Interface edits in a nanobody designed against a Zhouia STAS/SEC14 domain-containing protein

The target was a STAS/SEC14 domain-containing protein from Zhouia, with the sequence: MNEKYKYYYDPNTRILYRAHYGNISIEDIFESWNLAIKNNLIPKDVNGFILDYRDANLNVNLADHKKIIAYFDTREDQFGGKKFAVLVDTPKNTVVPFVIEHTPKHYILKTFTTEEAAIDWMLNNEYP

The starting nanobody, numbered sequentially along its chain, was: QVQLVESGGGSVQPGESLRLSCQASGRPVSRLVVAWYRQAPGKQRELVARITTLGNTDYGDSAWGRFTISRDNTRNTVYLQMTSLNVEDTAVYYCNGFYPRIRLNLEGYDYWGRGTQVTVSS

Here is the predicted structure of the unmutated complex.
């Protein structure tokens, strides 16, 4: 069975990477993060997340962006104040993450087209 | 395969300066996130300085204002310029290189040098 998600954790930077494959719906987003929490895939000392959608199809309606925000905002123990770098390289995959980036929330999200820029932003210690 | 070799450690007196070098082979240093860590006996390893592939720098609290990390792509080397050294800076200093392979196979491996000793004593 082909996996939709692949995880890699770097303990030196404490960045959790998740690569995405295939068609990703809003239900997939909620279910996969529920499973990640249940299965303890998120280290307690995680610094931030790099989420790569460049090999996936993010099939989420723009109108549902607030449901995605609410999902993460209500899980402050895992996600409050954390940085999410989202790797997207097509207009279709960028729209919803870009709207989320500019919507008030209890975590920080920014879109990037390259892993180098995402890693650089993630490792920047300067305050916003 | 990436190899990292530190040099430039030694014994100095408080207030003096040292420059550490981390020479990379197997991959251009411009394509690594390179960091200096240090570990004193009985203490946890701590971040001293980091330089990203895009050239942004980050410093640990103990290094702030005294140390400078820089990269020379033509020599494939990252430097740590240490000034105003004090006894608390005595440690083994390690060069770390990180290259994430996010796309295709999602691998990221850390590469470590053997370390170089810095001793600050009167």
């Amino acid at each position: 069975m082909n996996e939709k998600y692949k995880y890699y954790y770097d303990p030196n930077t404490r960045i959790l990477y998740r690569a995405h494959y295939g068609n990703i719906s809003i239900e997939d987003i909620f279910e996969s993060w529920n499973l990640a929490i249940k299965n303890n895939l998120i280290p307690k000392d995680v610094n931030g997340f790099i989420l790569d959608y460049r090999d996936a199809n993010l099939n989420v309606n723009l109108a549902d962006h607030k449901k995605i925000i609410a999902y993460f905002d209500t899980r402050e123990d895992q996600f409050g104040g954390k940085k999410f770098a989202v790797l997207v390289d097509t207009p279709k995959n960028t729209v919803v993450p870009f709207v989320i980036e500019h919507t008030p929330k209890h975590y920080i999200l920014k879109t990037f087209t390259t892993e180098e820029a995402a890693i650089d932003w993630m490792l920047n210690n300067e305050y916003p | 395969q990436v190899q990292l070799v530190e040099s430039g450690g030694g014994s100095v007196q408080p207030g003096e300066s040292l420059r550490l070098s981390c020479q990379a082979s197997g991959r251009p240093v411009s394509r690594l996130v390179v960091a200096w860590y240090r570990q004193a006996p009985g203490k946890q390893r701590e971040l001293v300085a980091r330089i990203t592939t895009l050239g942004n720098t980050d410093y640990g609290d103990s290094a702030w204002g005294r140390f400078t990390i820089s990269r020379d792509n033509t020599r494939n080397t990252v430097y740590l310029q240490m000034t105003s050294l004090n006894v608390e800076d005595t440690a083994v200093y390690y060069c770390n290189g990180f290259y994430p392979r996010i796309r295709l196979n999602l691998e990221g491996y850390d590469y470590w040098g053997r370390g170089t000793q810095v001793t600050v004593s009167s």

Every structure and binding outcome described here was computed rather than measured.

The first mutant changed binder Asn56 to Gln in CDR2 and Gly108 to Glu in CDR3. Asn56 had hydrogen-bonded to target Asp120, and the Gly108 backbone to target Tyr8. The predicted binding outlook was negative relative to the starting design. No reliable pose emerged, so the effects of the two edits could not be separated.

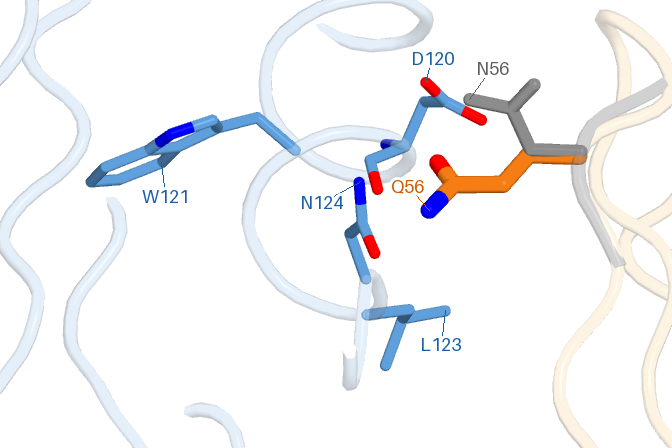
Asn56 to Gln overlaid on the earlier pose near target Asp120 and Asn124, with the old side chain gray, the new one orange and target residues blue. Each close-up shows one of several predicted models, with close polar atoms joined by dashes; the text counts only contacts that most of the models share.

The second mutant carried two CDR3 edits, Phe98 to Trp and Ile102 to Thr. Phe98 had rested against target Asp10 and Tyr17, and Ile102 against target Tyr17, Asp52 and Glu115. Predicted binding deteriorated. The placement was uncertain, but a larger ring or a smaller, polar side chain may have spoiled the fit around target Tyr17.

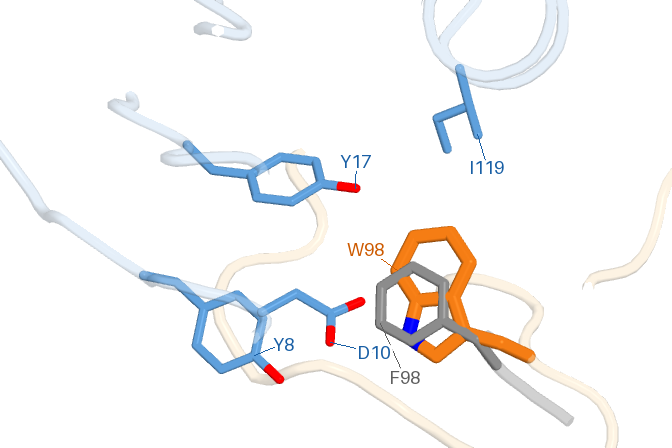
Phe98 to Trp beside target Tyr8, Asp10, Tyr17 and Ile119.

Binder Arg103 to Trp was then paired with Gly108 to Ile. Arg103, in CDR3, had formed salt bridges with target Asp55 and Asp89 while lying against the like-charged target Arg54. This mutant was predicted to be a poorer binder than the working design. It had no dependable pose. Losing the salt bridges was one plausible cause, and crowding at the former glycine another.

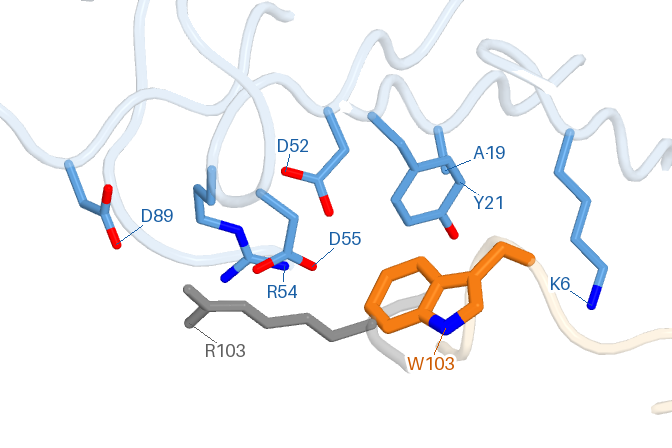
Arg103 to Trp overlaid on the earlier pose near target Arg54, Asp55 and Asp89.

Another mutant changed the same binder positions, Arg103 to Tyr and Gly108 to Tyr, where the old residues had engaged the target's two loop aspartates and Tyr8, respectively. The computed outlook was negative, again without a trustworthy pose. Tyrosine can donate a hydrogen bond but cannot supply a positive charge, although either edit could have been responsible.

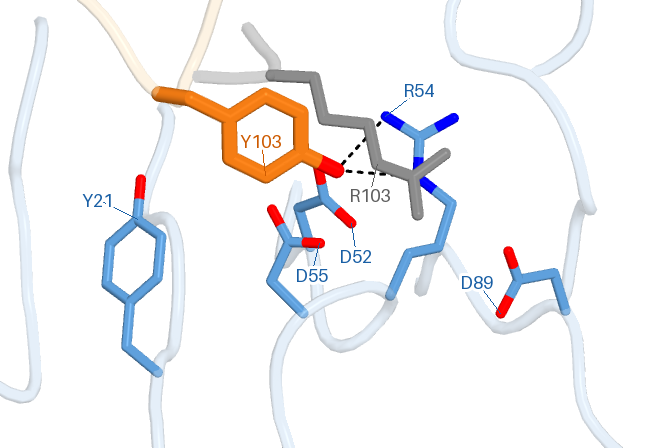
Arg103 to Tyr beside target Arg54, Asp55 and Asp89.

Binder Thr53 to Ser and Asp58 to Asn both fell in CDR2. Thr53 had only grazed target Glu116, whereas Asp58 had hydrogen-bonded to target Asn125. Predicted binding improved, and this mutant became the working design. Ser53 remained peripheral, Asn58 bonded to the backbone of target Leu123, and binder Arg50 gained a bond to the backbone of target Asn12. Unlike a carboxylate, an amide can donate to a backbone carbonyl, and removing a negative charge may have suited this acidic helix. Neither edit was tested alone.

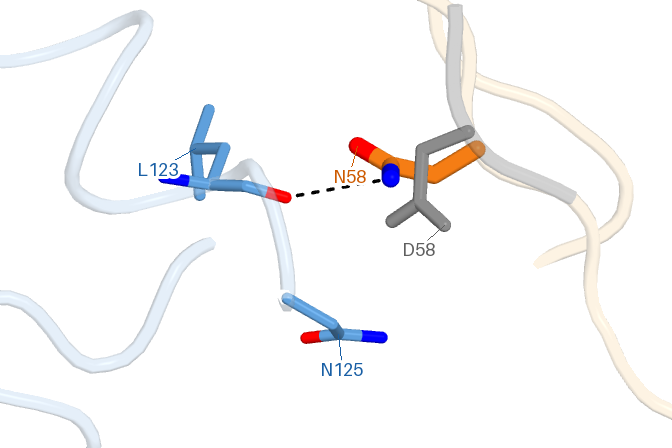
Asp58 to Asn beside target Leu123 and Asn125.

The next mutant changed binder Arg50 to Tyr and Asn56 to Asp. These CDR2 residues had bonded to the target Asn12 backbone and packed against target Asp120, respectively. It was expected to bind far more poorly than the working design. No reliable pose was found, but the pair removed a positive charge and introduced a negative one near target Asp120, which was probably unfavorable.

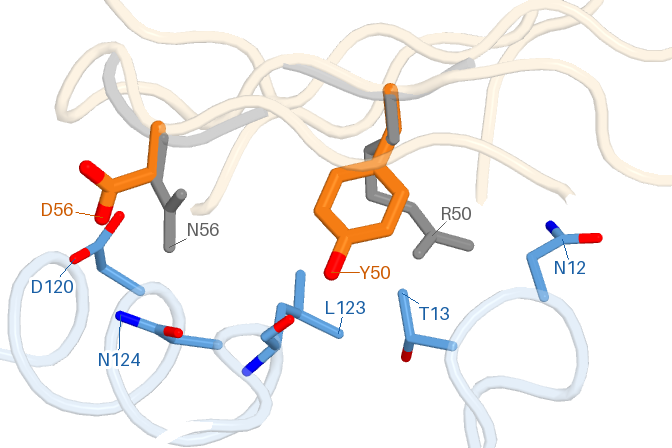
Arg50 to Tyr and Asn56 to Asp overlaid on the earlier pose near target Asn12, Asp120 and Leu123.

Binder Asn56 to Gln was next combined with Leu104 to Arg in CDR3. Asn56 had lain against target Asp120, and Leu104 had brushed target Tyr21 and Asp55. The predicted outlook was positive, and both edits were carried forward. Gln56 made a backbone hydrogen bond with target Asp120 and reached target Asn124, while the Arg104 backbone bonded to target Asp55. Binder Asn105 also gained a bond to target Lys6, and Asn58 packed against target Asn125. The longer amide and the added positive charge may both have helped. The result also cast suspicion on Glu108 in the first mutant, although the backgrounds differed.

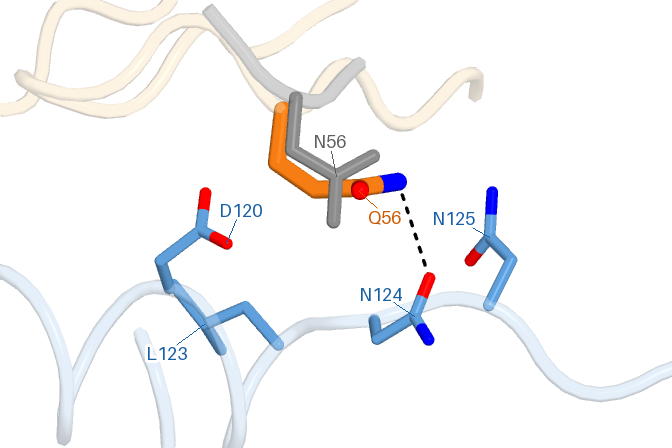
Asn56 to Gln beside target Asp120, Leu123, Asn124 and Asn125.

Binder Phe98 to Glu was tested alone. The ring had covered target Tyr8, Asp10 and Tyr17, all on strands. Computed binding deteriorated sharply, and the complex could not be placed with confidence. Glutamate presumably gave up the aromatic packing while bringing a like charge toward target Asp10.

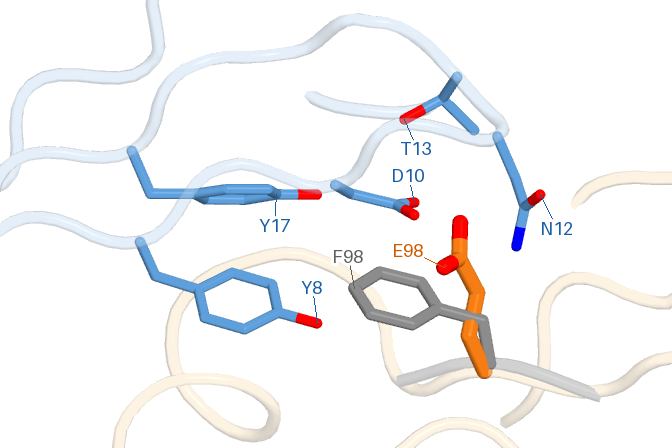
Phe98 to Glu overlaid on the earlier pose near target Tyr8, Asp10 and Tyr17.

Binder Arg103 to Asn was paired with Gly108 to Ile. Arg103 had bridged target Asp55 and Asp89, and Gly108 now lay only lightly against target Tyr8. The mutant was predicted to be a poorer binder than the working design. Asn103 found no stable partner, Ile108 packed against target Tyr17, and binder Phe98 left its strand contacts for target Thr13. New contacts from binder Tyr37 and Arg50 apparently did not offset the lost salt bridges and displaced ring.

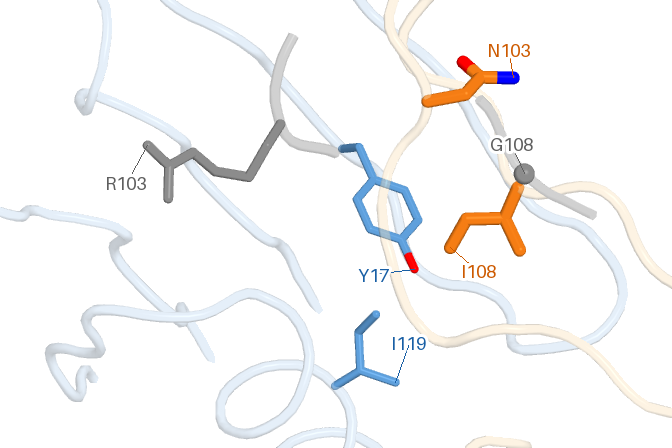
Arg103 to Asn and Gly108 to Ile, with the old binder overlaid on the new pose and target Tyr17 and Ile119 drawn.

Binder Gly108 to Ile was also combined with Tyr109 to Arg. The glycine had skimmed target Tyr8, and Tyr109, also in CDR3, had made no persistent contact. The modelled outlook was negative. Arg109 found no partner, while Ile108 packed against target Tyr8 and Tyr17. Binder Phe98 lost target Tyr8 and Asp10 and shifted toward Thr13 and Ile119, suggesting that the isoleucine competed for the same surface.

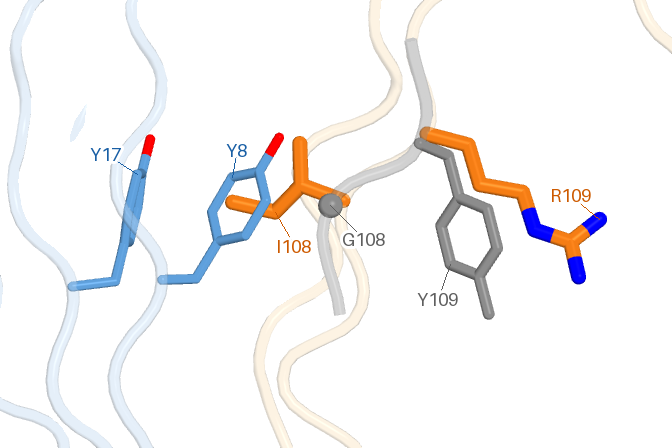
Gly108 to Ile and Tyr109 to Arg, with target Tyr8 and Tyr17.

The following mutant changed binder Asn58 to Gln and Phe98 to Met. Asn58 had touched target Leu123 and Asn125, and Phe98 target Tyr8, Asp10 and Tyr17. Predicted binding fell far below that of the working design. Gln58 kept the bond to the target Leu123 backbone, but Met98 made only glancing contacts, and binder Asn105 lost its bond to target Lys6. A flexible chain was probably a poor substitute for the flat ring, though Gln58 may have contributed.

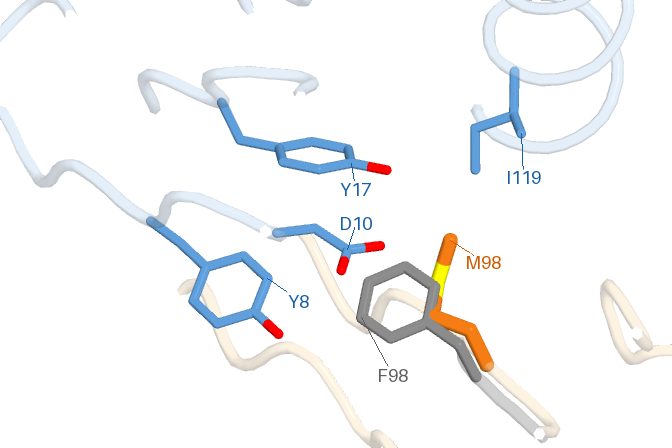
Phe98 to Met beside target Tyr8, Asp10, Tyr17 and Ile119.

Binder Arg103 to Gln was paired with Leu106 to Glu. Arg103 had held the salt bridges, and Leu106, in CDR3, had nestled against target Lys6 to Tyr8 and Tyr17 to Ala19. The mutant was expected to be a much poorer binder. Its pose was unreliable, plausibly because it both removed a charge pairing and placed a carboxylate on a largely nonpolar patch.

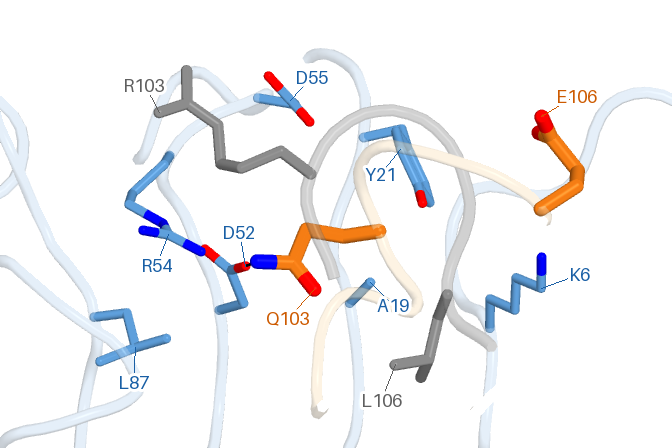
Arg103 to Gln and Leu106 to Glu near target Lys6, Ala19, Arg54 and Asp55.

Binder Tyr109 to Arg was then tested by itself, at a position with no lasting target contact. The predicted outlook was strongly negative. Arg109 likewise stayed off the target, and only the packing of binder Asn58 against target Asn125 was lost. The contacts did not explain so large a change, but the tyrosine may have supported the shape of CDR3. The milder decline alongside Ile108 suggested that the isoleucine had partly compensated.

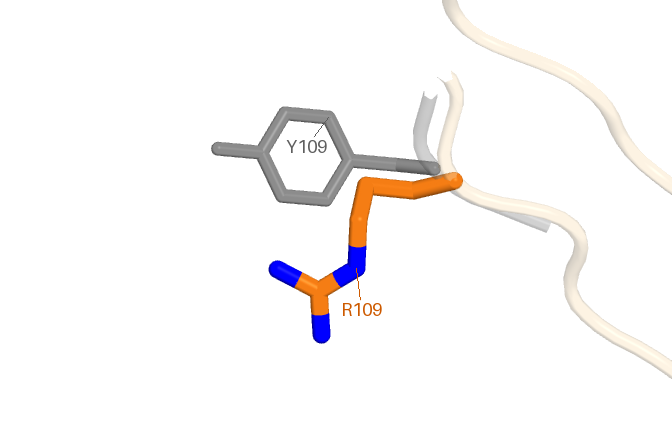
Tyr109 to Arg, with no target residue close enough to be drawn.

Binder Val33 to Leu altered a CDR1 residue that had just reached target Ile119. Predicted binding improved over the working design, and the edit was kept. Leu33 packed against target Leu123 and binder Ser53 settled against target Glu116, while binder Thr52 and Asn58 lost packing with target Leu123 and Asn125, respectively. The longer nonpolar side chain probably filled space beside the helix better than valine had.

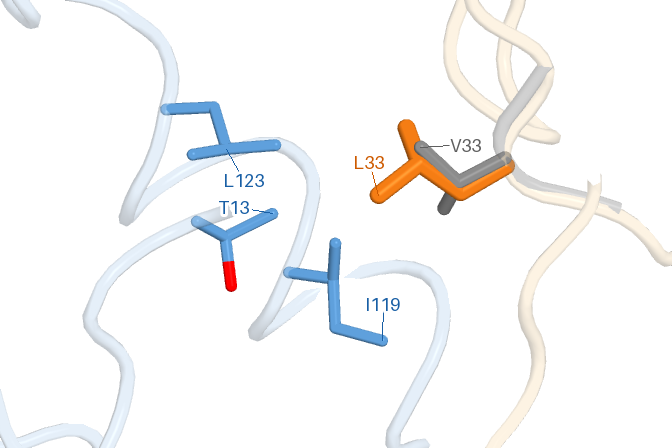
Val33 to Leu beside target Thr13, Ile119 and Leu123.

Binder Asn96 to Ser and Leu106 to Asp both lay in CDR3. Asn96 had been marginally in contact with target Asn12, and Leu106 had spanned two target strands. The mutant was predicted to bind far more poorly than the working design. Neither new residue held a contact, and the interface rearranged, with binder Asn58 losing its hydrogen bond. The loss of the leucine's extensive packing was the likelier cause, although it was not isolated.

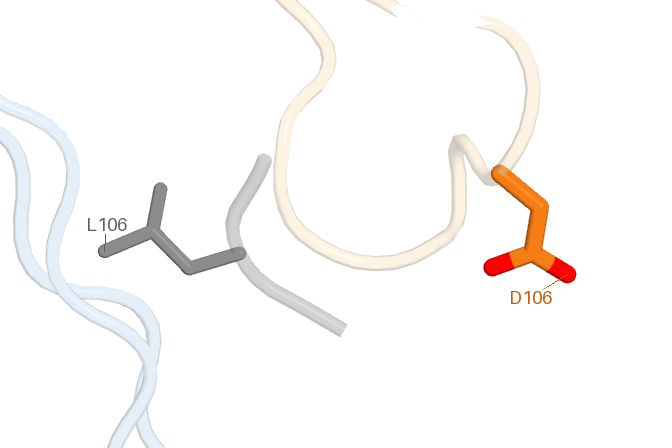
Leu106 to Asp, with the old binder overlaid on the new pose and no target residue close enough to be drawn.

Binder Ile102 to Arg replaced a side chain that had packed against target Tyr17 and Asp52. The computed outlook was strongly negative. Arg102 made no stable contact despite the nearby aspartate, binder Pro100 lost target Tyr17, and binder Arg104 lost its bond to target Asp55. The site appeared to favor a compact nonpolar residue, consistent with the earlier Thr102 mutant.

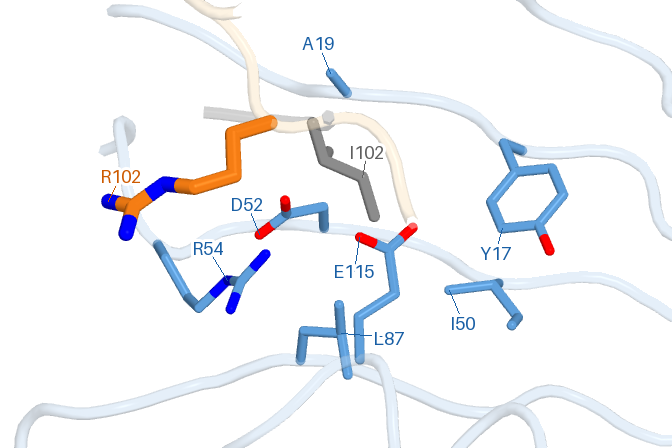
Ile102 to Arg near target Tyr17, Asp52, Arg54 and Glu115.

Binder Ser53 to Asp was combined with Asp110 to Leu. Ser53 had rested against target Glu116, and Asp110, in CDR3, had hydrogen-bonded to target Asn12. Predicted binding deteriorated greatly, with no credible pose. Repulsion from the target glutamate and loss of the hydrogen bond were both possible explanations.

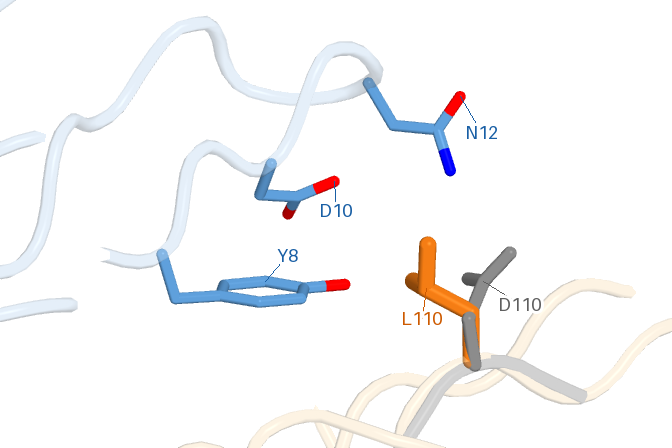
Asp110 to Leu overlaid on the earlier pose near target Tyr8, Asp10 and Asn12.

Binder Leu54 to Met was paired with Phe98 to Arg. Leu54, in CDR2, had lain along target Glu116, Ala117 and Asp120, and Phe98 across target Tyr8, Asp10 and Tyr17. The mutant was expected to be a far poorer binder, and its placement was uncertain. Arginine might have paired with target Asp10, but the outcome was consistent with a need for the phenyl ring. The effect of Met54 remained unresolved.

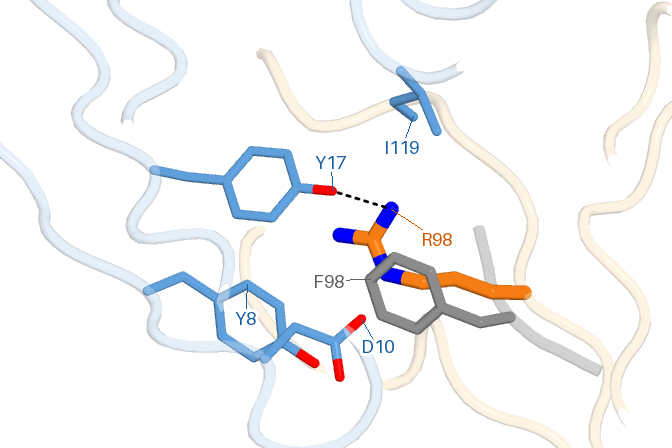
Phe98 to Arg beside target Tyr8, Asp10, Tyr17 and Ile119.

The best design overall carried Val33 to Leu, Thr53 to Ser, Asn56 to Gln, Asp58 to Asn and Leu104 to Arg. It had a confidently modelled interface and was predicted to bind far better than the start. Its sequence was: QVQLVESGGGSVQPGESLRLSCQASGRPVSRLLVAWYRQAPGKQRELVARITSLGQTNYGDSAWGRFTISRDNTRNTVYLQMTSLNVEDTAVYYCNGFYPRIRRNLEGYDYWGRGTQVTVSS

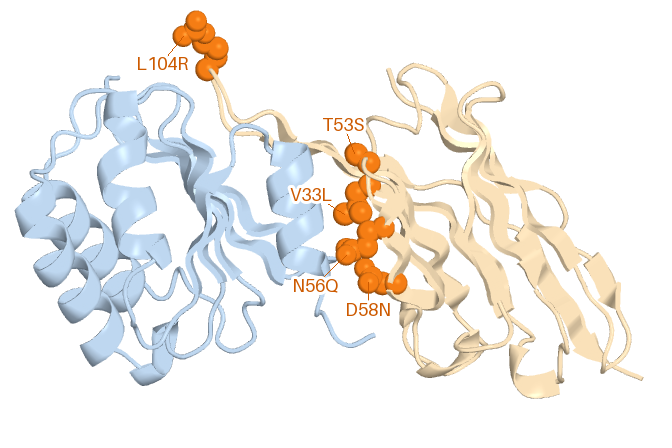
The final complex, with the target pale blue, the binder pale orange and side chains that differ from the start as orange spheres.

On the target strands around Tyr8 and Tyr17, the predictions favored an aromatic ring at binder position 98 and aliphatic side chains at 102 and 106, as supplied by Phe, Ile and Leu. They favored positive charge near target Asp55 and Asp89, with binder Arg103 forming the salt bridges and Arg104 alongside. Along the target helix, they favored binder Leu33 against Leu123, Leu54 for packing, and neutral polar residues at 52, 53, 56 and 58. Binder Arg50 and Asp110 supplied hydrogen bonds to target Asn12.

The predictions disfavored charge at the binder's packing positions, new carboxylates facing the acidic helix, larger residues at Gly108 and arginine in place of Tyr109. Only the edits Leu33, Glu98, Arg102 and Arg109 were tested singly, so the other preferences were less certain.